Swaps in an antibody Fv against a putative TPR-repeat protein

The target was a putative TPR-repeat-containing protein from Prevotellaceae, possibly one domain of it.

Target sequence: MKRNEERIAQLETELSVSNEKLTEIRKSLMRNEAEMLAKQNEHMLFKEKHRELLIADLADTDVYKLYYTPNAVPSSADYHRLVEALNKAYNNFTKRLKEFYPDINDNEVWICCMVKAGLSSKEICNISPYSYSSLGMAKSRLYFKMFQKKGGAKDLDHFIKEL

Starting heavy (HC) and light (LC) chains, each numbered sequentially: VH: EVQLLESGGGLVQPGGSLRLSCAASGFTISDADMGWVRQAPGKGLEWVSSIKDIGGNIYYADSVKGRFTISRDNSKNTLYLQMNSLRAEDTAVYYCAKADVSLDSPAFAYWGQGTLVTVSS VL: DIQMTQSPSSLSASVGDRVTITCRASQYFFSFFNWYQQKPGKAPKLLIYSETTLQSGVPSRFSGSGSGTDFTLTISSLQPEDFATYYCQQTNAGYLTFGQGTKVEIK

This is the structural model for those sequences.
């Protein structure tokens, strides 16, 4: 009788201690999860700030200003400078473009670079051989080659801006 | 049907002026790249000037820059070339030309018959 | 300035011959390269645009090739109606340049 009552009291004490340990473990796990989420948020914010700074640096480059100058005639060297600047600002943009569509030709890469740089169709026509009509056709044909479905110049522009 | 009809050629003295016209039909003149190409007697083709379909950007060959002015009148669907300070070397047949809007590259697919300009004392 | 050097300046060939005309640009830009045919007393006619593409209505015996600064027009089997002068032309940022032309004479 007395021996059974002492054993029950001992088990109740052990259960209480075990429950306290379980509660402390849950608190520790919740704190660690919150810390991990906070670090993930800090990392995402840092990446966004870094990207914003790279894009701002693009706007200050001489090659970027040249492409926005009406009636400019960009050289082959200017094209390579634009590619370098875009790859720096947009995480290897031309590499990712060629990985998406390996059969892309140099004129098509150039159009995509000017779109990625933010030039409108009018602004592209100011510094290239393209007319407004021929540029629209070229963009539509590239979009069809990439996606095997009909689209307009706006559909190519949207894809390039999101890439 | 695209048609281009040049007019306004003739005989003019050195230092004189002349205005060429290119009456267009079958399209709206502001919708396409257009230009002037000349050919001196027995010689090759020489580009003179172009005007783009958007923004009206204008380009001139160095040989005519400052003396010639390209323009268009959308109400008359007509392209013009105003030629001032004419020289003997400006003697040529002047062709009006139009890009084909259905192409994905700029090329002069449509040509007029040409109009002769003779600059002689 | 871009200069176009076209070769040869003239040639004579027989009906059925393969004819090759070459053109070299002094510079390469992202530009378009075209070929024109002109018969005596007529306006030029666009044959090939964008280096290799035949204009509508142009016979398949005509072909264009090349890239960069070196371009070639080929007539695979010369016909009597191909007697003409041929011009290469480059467009760069709204500026156009013609080659000096190649006169093809039928023997």
């Amino acid at each position: 009788m007395k021996r059974n009552e002492e054993r029950i009291a001992q088990l109740e004490t052990e259960l209480s201690v075990s429950n306290e340990k379980l509660t402390e473990i849950r608190k520790s796990l919740m704190r660690n999860e919150a810390e991990m989420l906070a670090k993930q948020n800090e990392h995402m914010l840092f990446k966004e700030k870094h990207r914003e700074l790279l894009i701002a640096d693009l706007a200050d480059t001489d090659v970027y200003k040249l492409y926005y100058t009406p009636n400019a005639v960009p050289s082959s060297a200017d094209y390579h400078r634009l590619v370098e600047a875009l790859n720096k600002a947009y995480n290897n943009f031309t590499k990712r473009l060629k990985e998406f569509y390996p059969d892309i030709n140099d004129n098509e890469v150039w159009i995509c670079c000017m779109v990625k740089a933010g030039l409108s169709s009018k602004e592209i026509c100011n510094i290239s051989p393209y007319s407004y009509s021929s540029l629209g056709m070229a963009k539509s044909r590239l979009y069809f080659k990439m996606f095997q479905k009909k689209g307009g110049a706006k559909d190519l522009d949207h894809f390039i801006k999101e890439l | 049907e695209v048609q281009l009809l040049e007019s306004g050629g003739g005989l003019v003295q050195p230092g004189g002026s002349l205005r060429l016209s290119c009456a267009a039909s079958g399209f709206t003149i502001s919708d396409a790249d257009m230009g002037w190409v000349r050919q001196a007697p027995g010689k090759g083709l020489e580009w003179v000037s172009s005007i783009k379909d958007i923004g009206g950007n204008i380009y001139y060959a160095d040989s005519v820059k400052g003396r010639f002015t390209i323009s268009r009148d959308n109400s008359k669907n007509t392209l013009y070339l105003q030629m001032n300070s004419l020289r003997a070397e400006d003697t040529a047949v002047y062709y009006c030309a139009k890009a084909d809007v259905s192409l994905d590259s700029p090329a002069f697919a449509y040509w007029g018959q040409g109009t002769l300009v003779t600059v002689s004392s | 300035d871009i200069q176009m050097t076209q070769s040869p300046s003239s040639l004579s060939a027989s009906v059925g011959d393969r004819v090759t005309i070459t053109c070299r640009a002094s510079q390469y830009f992202f530009s378009f390269f075209n070929w024109y045919q002109q018969k005596p007393g007529k306006a030029p006619k666009l044959l090939i645009y964008s280096e290799t593409t035949l204009q509508s209505g142009v016979p398949s015996r005509f072909s264009g090739s090349g890239s960069g600064t070196d371009f070639t027009l080929t007539i695979s089997s010369l016909q009597p109606e191909d007697f003409a002068t041929y011009y290469c032309q480059q467009t760069n940022a709204g500026y156009l340049t013609f080659g000096q032309g190649t006169k093809v004479e039928i023997k």

All structures and binding effects here came from computation, not experiment.

The first trial combined HC D53→E, D104→E and S105→G. D53 had packed against target S131 and Y132 and hydrogen-bonded to the Y132 and S133 backbone. D104 had lain against target M137 and A138 and formed a salt bridge with R141, while S105 grazed target S134. Predicted affinity decreased sharply. The variant could not be placed reliably, so no single swap could be blamed.

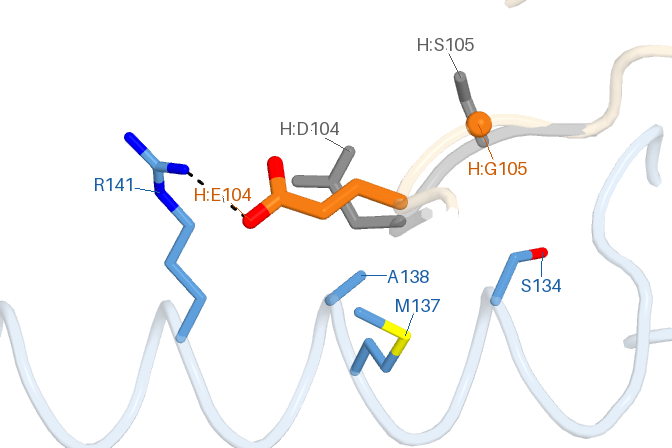
HC D104→E and S105→G near target S134, M137, A138 and R141, with old side chains gray, new ones orange and target residues blue. Here and below, any dashes link polar atoms that lie close in one sampled model; a bond that most other predictions lack is treated as absent in the text.

Next came HC N57→T, HC S102→D and LC N92→K. N57 had hydrogen-bonded to target N126, S102 had brushed target M137, and N92 had skimmed target V73 and P129. Predicted binding was essentially unchanged, and the starting design stayed. T57 kept the hydrogen bond, D102 remained peripheral and K92 rested on target V73, suggesting some latitude at these positions.

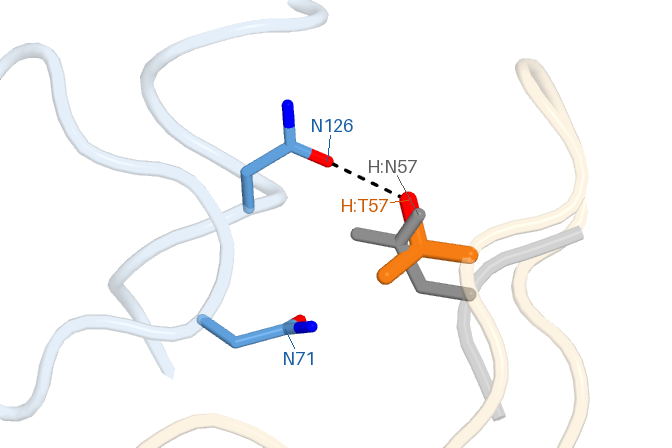
HC N57→T beside target N71 and N126.

HC V101→P was tried alone, at a CDR-H3 position only lightly touching target S133 and M137. Predicted affinity increased, and this became the current lead. The proline touched the same residues just as lightly, so the contacts did not explain the gain.

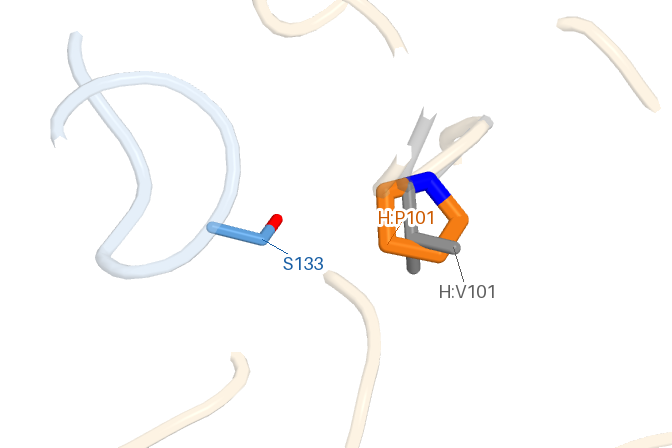
HC V101→P near target S133.

The fourth trial paired LC F30→L with T91→W. F30, in CDR-L1, had packed against target Y79, D106, N107 and W110, and T91 against target P129. The modelled interaction got weaker. W91 still met P129, but L30 retained only W110. Leucine probably covered less of this helical patch than the aromatic ring, although the tryptophan may also have cost something.

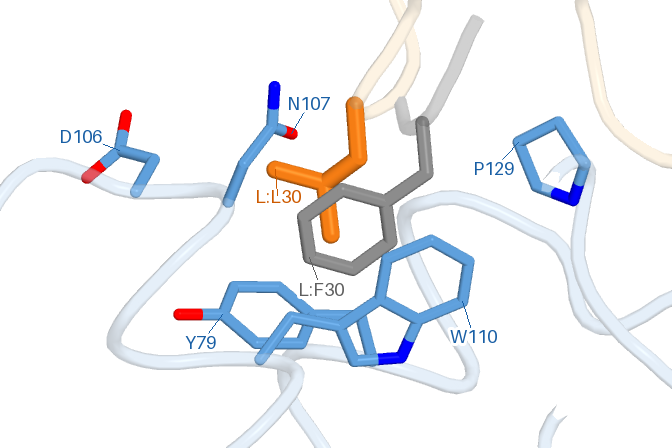
LC F30→L with target Y79, D106, N107, W110 and P129.

HC D53→W and Y59→T followed, both in CDR-H2. D53 had sat against target S131–S133, bonding to backbone and to the S133 side chain, and Y59 had hydrogen-bonded to target N71. The pair was predicted to impair binding severely. No dependable pose emerged. A bulky indole would plausibly struggle to replace a compact carboxylate accepting backbone hydrogen bonds.

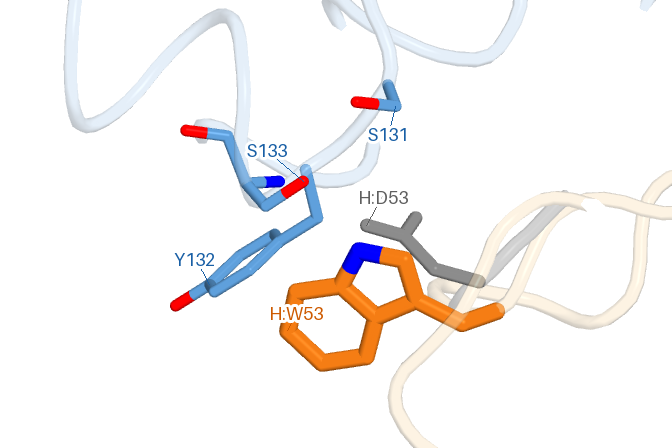
HC D53→W at target S131, Y132 and S133, with the variant laid onto the earlier design's pose.

The sixth trial brought together HC P101→G, HC D104→E and LC N92→Q. P101 had grazed target S133 and M137, D104 had paired with target R141 beside M137 and A138, and N92 had brushed target V73. Predicted binding held about level, leaving the current lead in place. E104 kept the salt bridge, the G101 backbone bonded to target S133, and Q92 packed against V73. Since glutamate was tolerated here, the first trial's loss more likely involved HC 53 or 105.

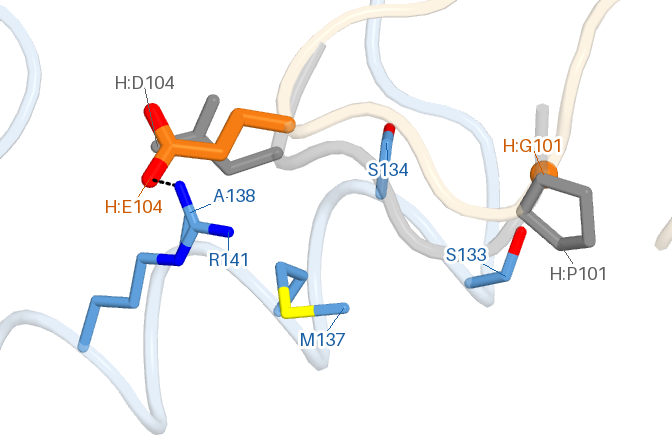
HC D104→E and P101→G beside target S133, S134, M137, A138 and R141.

HC D53→F was then combined with LC Y28→E and Y95→M. D53 had bonded to target Y132 and S133, and both tyrosines had leaned on target V73. Predicted binding was greatly reduced, and the binder's position became uncertain. Phenylalanine could not supply the aspartate's hydrogen bonds, a plausible cause, though the aromatic cover over V73 went at the same time.

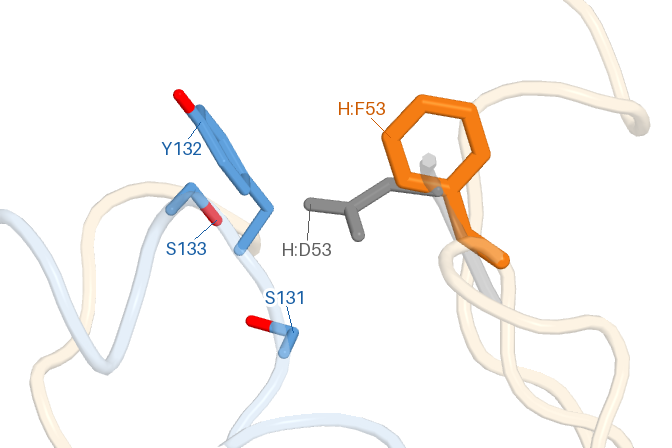
HC D53→F with target S131, Y132 and S133.

In the eighth trial the swaps were HC N57→D, HC P106→F and LC F32→L. N57 had bonded to target N126, while P106 and F32 had both pressed against target P129 and Y130. The modelled interaction got much weaker. With no trustworthy pose, the cause stayed open, but enlarging one residue and shrinking another around the same target loop may have spoiled the fit.

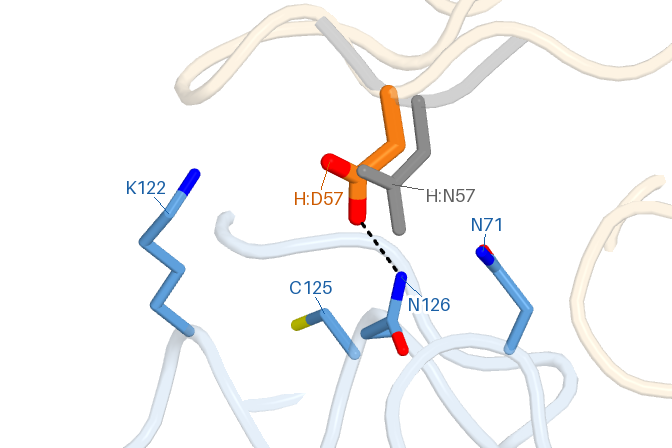
HC N57→D among target N71, K122, C125 and N126.

HC D104→N came with LC F29→Y. D104 had held the salt bridge to target R141 alongside M137 and A138, and F29 had rested on target S76 and Y79. Predicted affinity decreased steeply. Y29 kept its predecessor's contacts, whereas N104 touched A138 and R141 without a salt bridge. Given that glutamate had been tolerated, the missing negative charge was the likeliest reason.

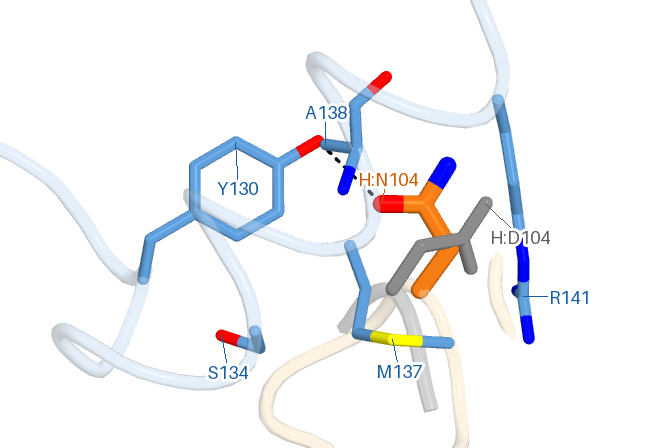
HC D104→N with target Y130, S134, M137, A138 and R141.

The tenth trial made HC K52→Y, LC F29→K and LC N92→P. K52 had donated hydrogen bonds to the backbone of target S128, P129 and Y130. F29 had contacted target S76 and Y79, and N92 had just reached target V73. Together they were predicted to impair binding heavily, and the complex could not be modelled with confidence. Lysine's ammonium group can serve several backbone carbonyls at once, which tyrosine probably could not imitate, though the LC swaps may have contributed.

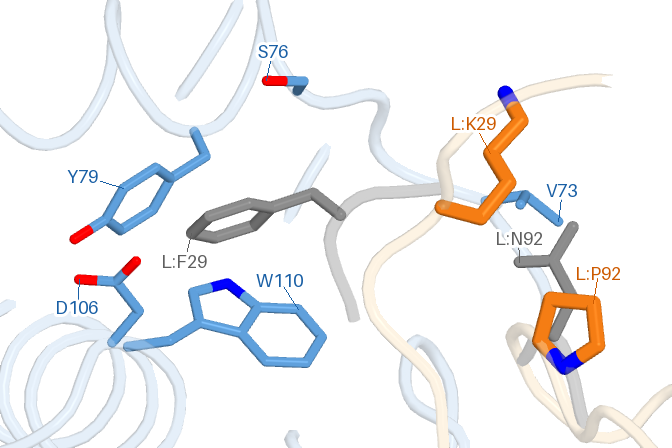
LC F29→K and N92→P near target V73, S76, Y79, D106 and W110, with the variant laid onto the earlier design's pose.

HC P106→N and LC A93→D were tested next. P106 had lain against target P129 and Y130, and A93 against target V73. Predicted binding was strongly reduced. No reliable arrangement was found, but both swaps put polar groups at largely nonpolar contacts, where shedding water would likely be costly.

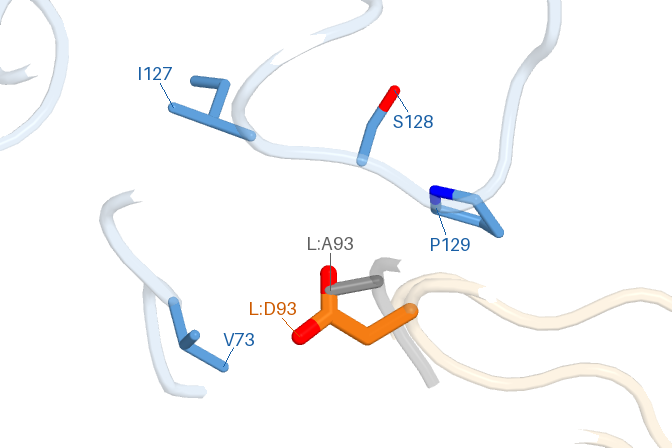
LC A93→D beside target V73, I127, S128 and P129.

The twelfth trial joined HC G55→I to LC A93→L. G55, in CDR-H2, had scarcely reached target K122, and A93, in CDR-L3, had sat on target V73. The modelled interaction got stronger, and the current lead took on both swaps. I55 packed against target K122, C125 and Y132, and L93 against target N71, I127 and S128. The larger hydrophobic side chains probably filled unused space, outweighing losses such as the bond from HC Y59 to target N71. Their separate shares were unknown.

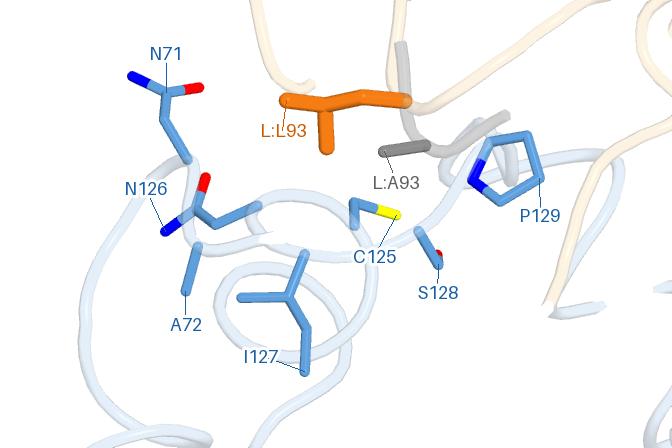
LC A93→L with target N71, A72 and C125 through P129.

HC S102→Y, LC F33→L and LC N92→R followed. The S102 backbone had bonded to target R141, F33 had made no lasting target contact, and N92 had grazed target V73. Predicted binding was improved, and all three passed into the current lead. Y102 kept the backbone bond, L33 still lacked steady contact, and R92 packed against V73. CDR-L1 also shifted: LC Y28 bonded to target D106, and LC F29 left target S75, S76 and Y79 for P129. That rearrangement may have helped, but no one swap could be credited.

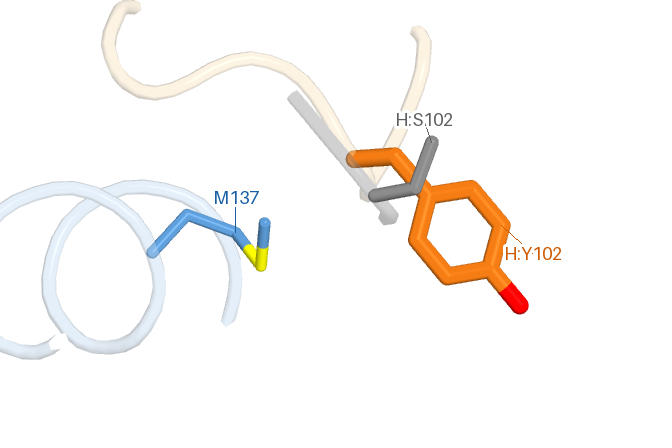
HC S102→Y near target M137.

LC F30→N was tested by itself, replacing the ring that lay across target Y79, D106, N107 and W110. Predicted affinity decreased. N30 kept only W110, LC Y28 lost its bond to target D106, and LC F29 moved back toward target S75, S76 and Y79. Together with the earlier leucine result, this suggested that the broad ring both covered the patch and helped position its loop.

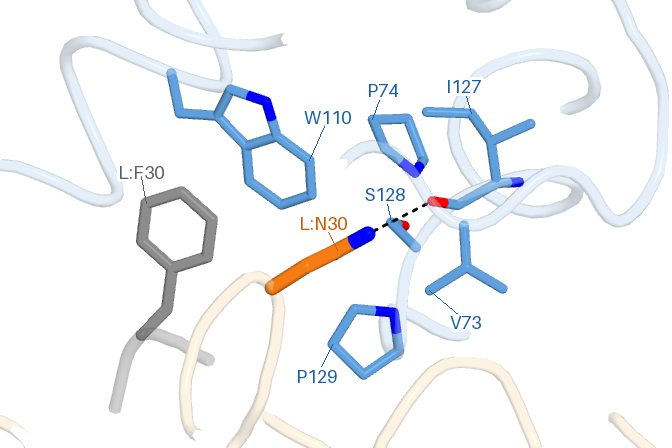
LC F30→N with target V73, P74, W110, I127, S128 and P129, the old binder laid onto the new pose.

The fifteenth trial comprised HC I55→W, N57→Y and P101→N. I55 had packed against target K122, C125 and Y132, N57 had bonded to target N126, and P101 had brushed target S133 and M137. The set was predicted to impair binding. W55 additionally reached target S121, Y57 bonded to the target K122 backbone and lay against C125 and N126, and N101 met target S133. However, HC D53 lost its bonds to S133, and HC I54 lost target Y132. The extra bulk may have pushed CDR-H2 off its existing contacts.

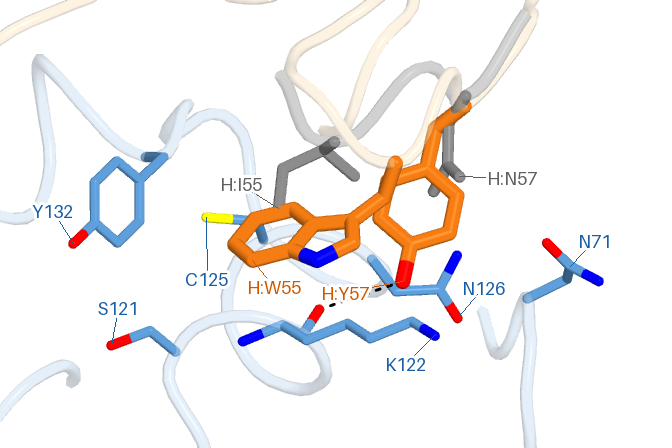
HC I55→W and N57→Y among target N71, S121, K122, C125, N126 and Y132.

HC K52→N, Y59→I and P101→T were tried together. K52 had bonded to the backbone of target C125, S128 and Y130. Y59 had only skimmed target N71 and C125, and P101 target S133 and M137. The modelled interaction got far weaker, with no credible pose. Lysine had the most contact to lose, and the shorter, neutral asparagine probably could not reproduce its bonds.

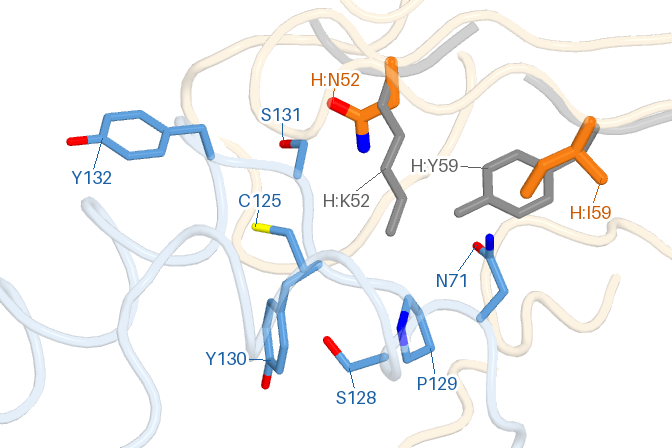
HC K52→N and Y59→I near target N71, C125 and S128 through Y132, with the variant laid onto the earlier design's pose.

The best design came from the thirteenth trial and carried HC G55→I, V101→P and S102→Y with LC F33→L, N92→R and A93→L. Its predicted binding was far better than the start's, with a confidently modelled interface.

Final sequences: VH: EVQLLESGGGLVQPGGSLRLSCAASGFTISDADMGWVRQAPGKGLEWVSSIKDIIGNIYYADSVKGRFTISRDNSKNTLYLQMNSLRAEDTAVYYCAKADPYLDSPAFAYWGQGTLVTVSS VL: DIQMTQSPSSLSASVGDRVTITCRASQYFFSFLNWYQQKPGKAPKLLIYSETTLQSGVPSRFSGSGSGTDFTLTISSLQPEDFATYYCQQTRLGYLTFGQGTKVEIK

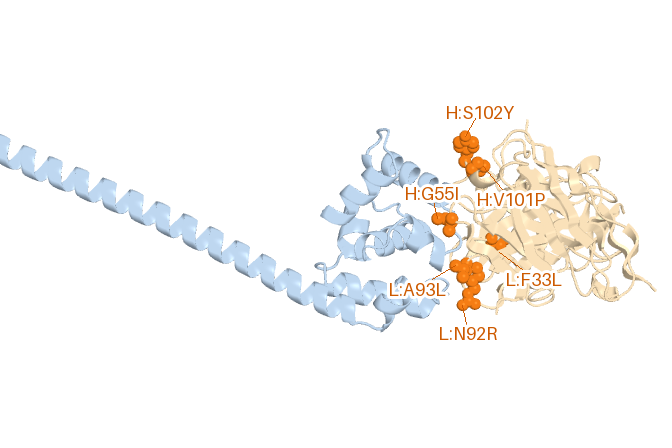
The whole final complex, with the target pale blue, the binder pale orange and side chains differing from the start as orange spheres.

The predictions favored a polar grip on the backbone of target C125–S133, supplied by lysine at HC 52 and aspartate at HC 53. Every variant replacing either fared far worse, though always alongside other swaps. They also favored an acid at HC 104 facing target R141, a compact hydrogen-bonding residue at HC 57 for target N126, and phenylalanine at LC 30 across target Y79, D106, N107 and W110.

Around those anchors, the models preferred medium-sized hydrophobic side chains: isoleucine at HC 55 against target K122, C125 and Y132, and leucine at LC 93 against target N71, I127 and S128. HC P106 and LC F32 were best left against target P129. Proline at HC 101 helped for unclear reasons, while HC 102 and LC 92 accepted varied residues. The predictions argued against neutralizing HC 104, shrinking LC 30, putting a negative charge at LC 93, or crowding CDR-H2 with more large aromatics.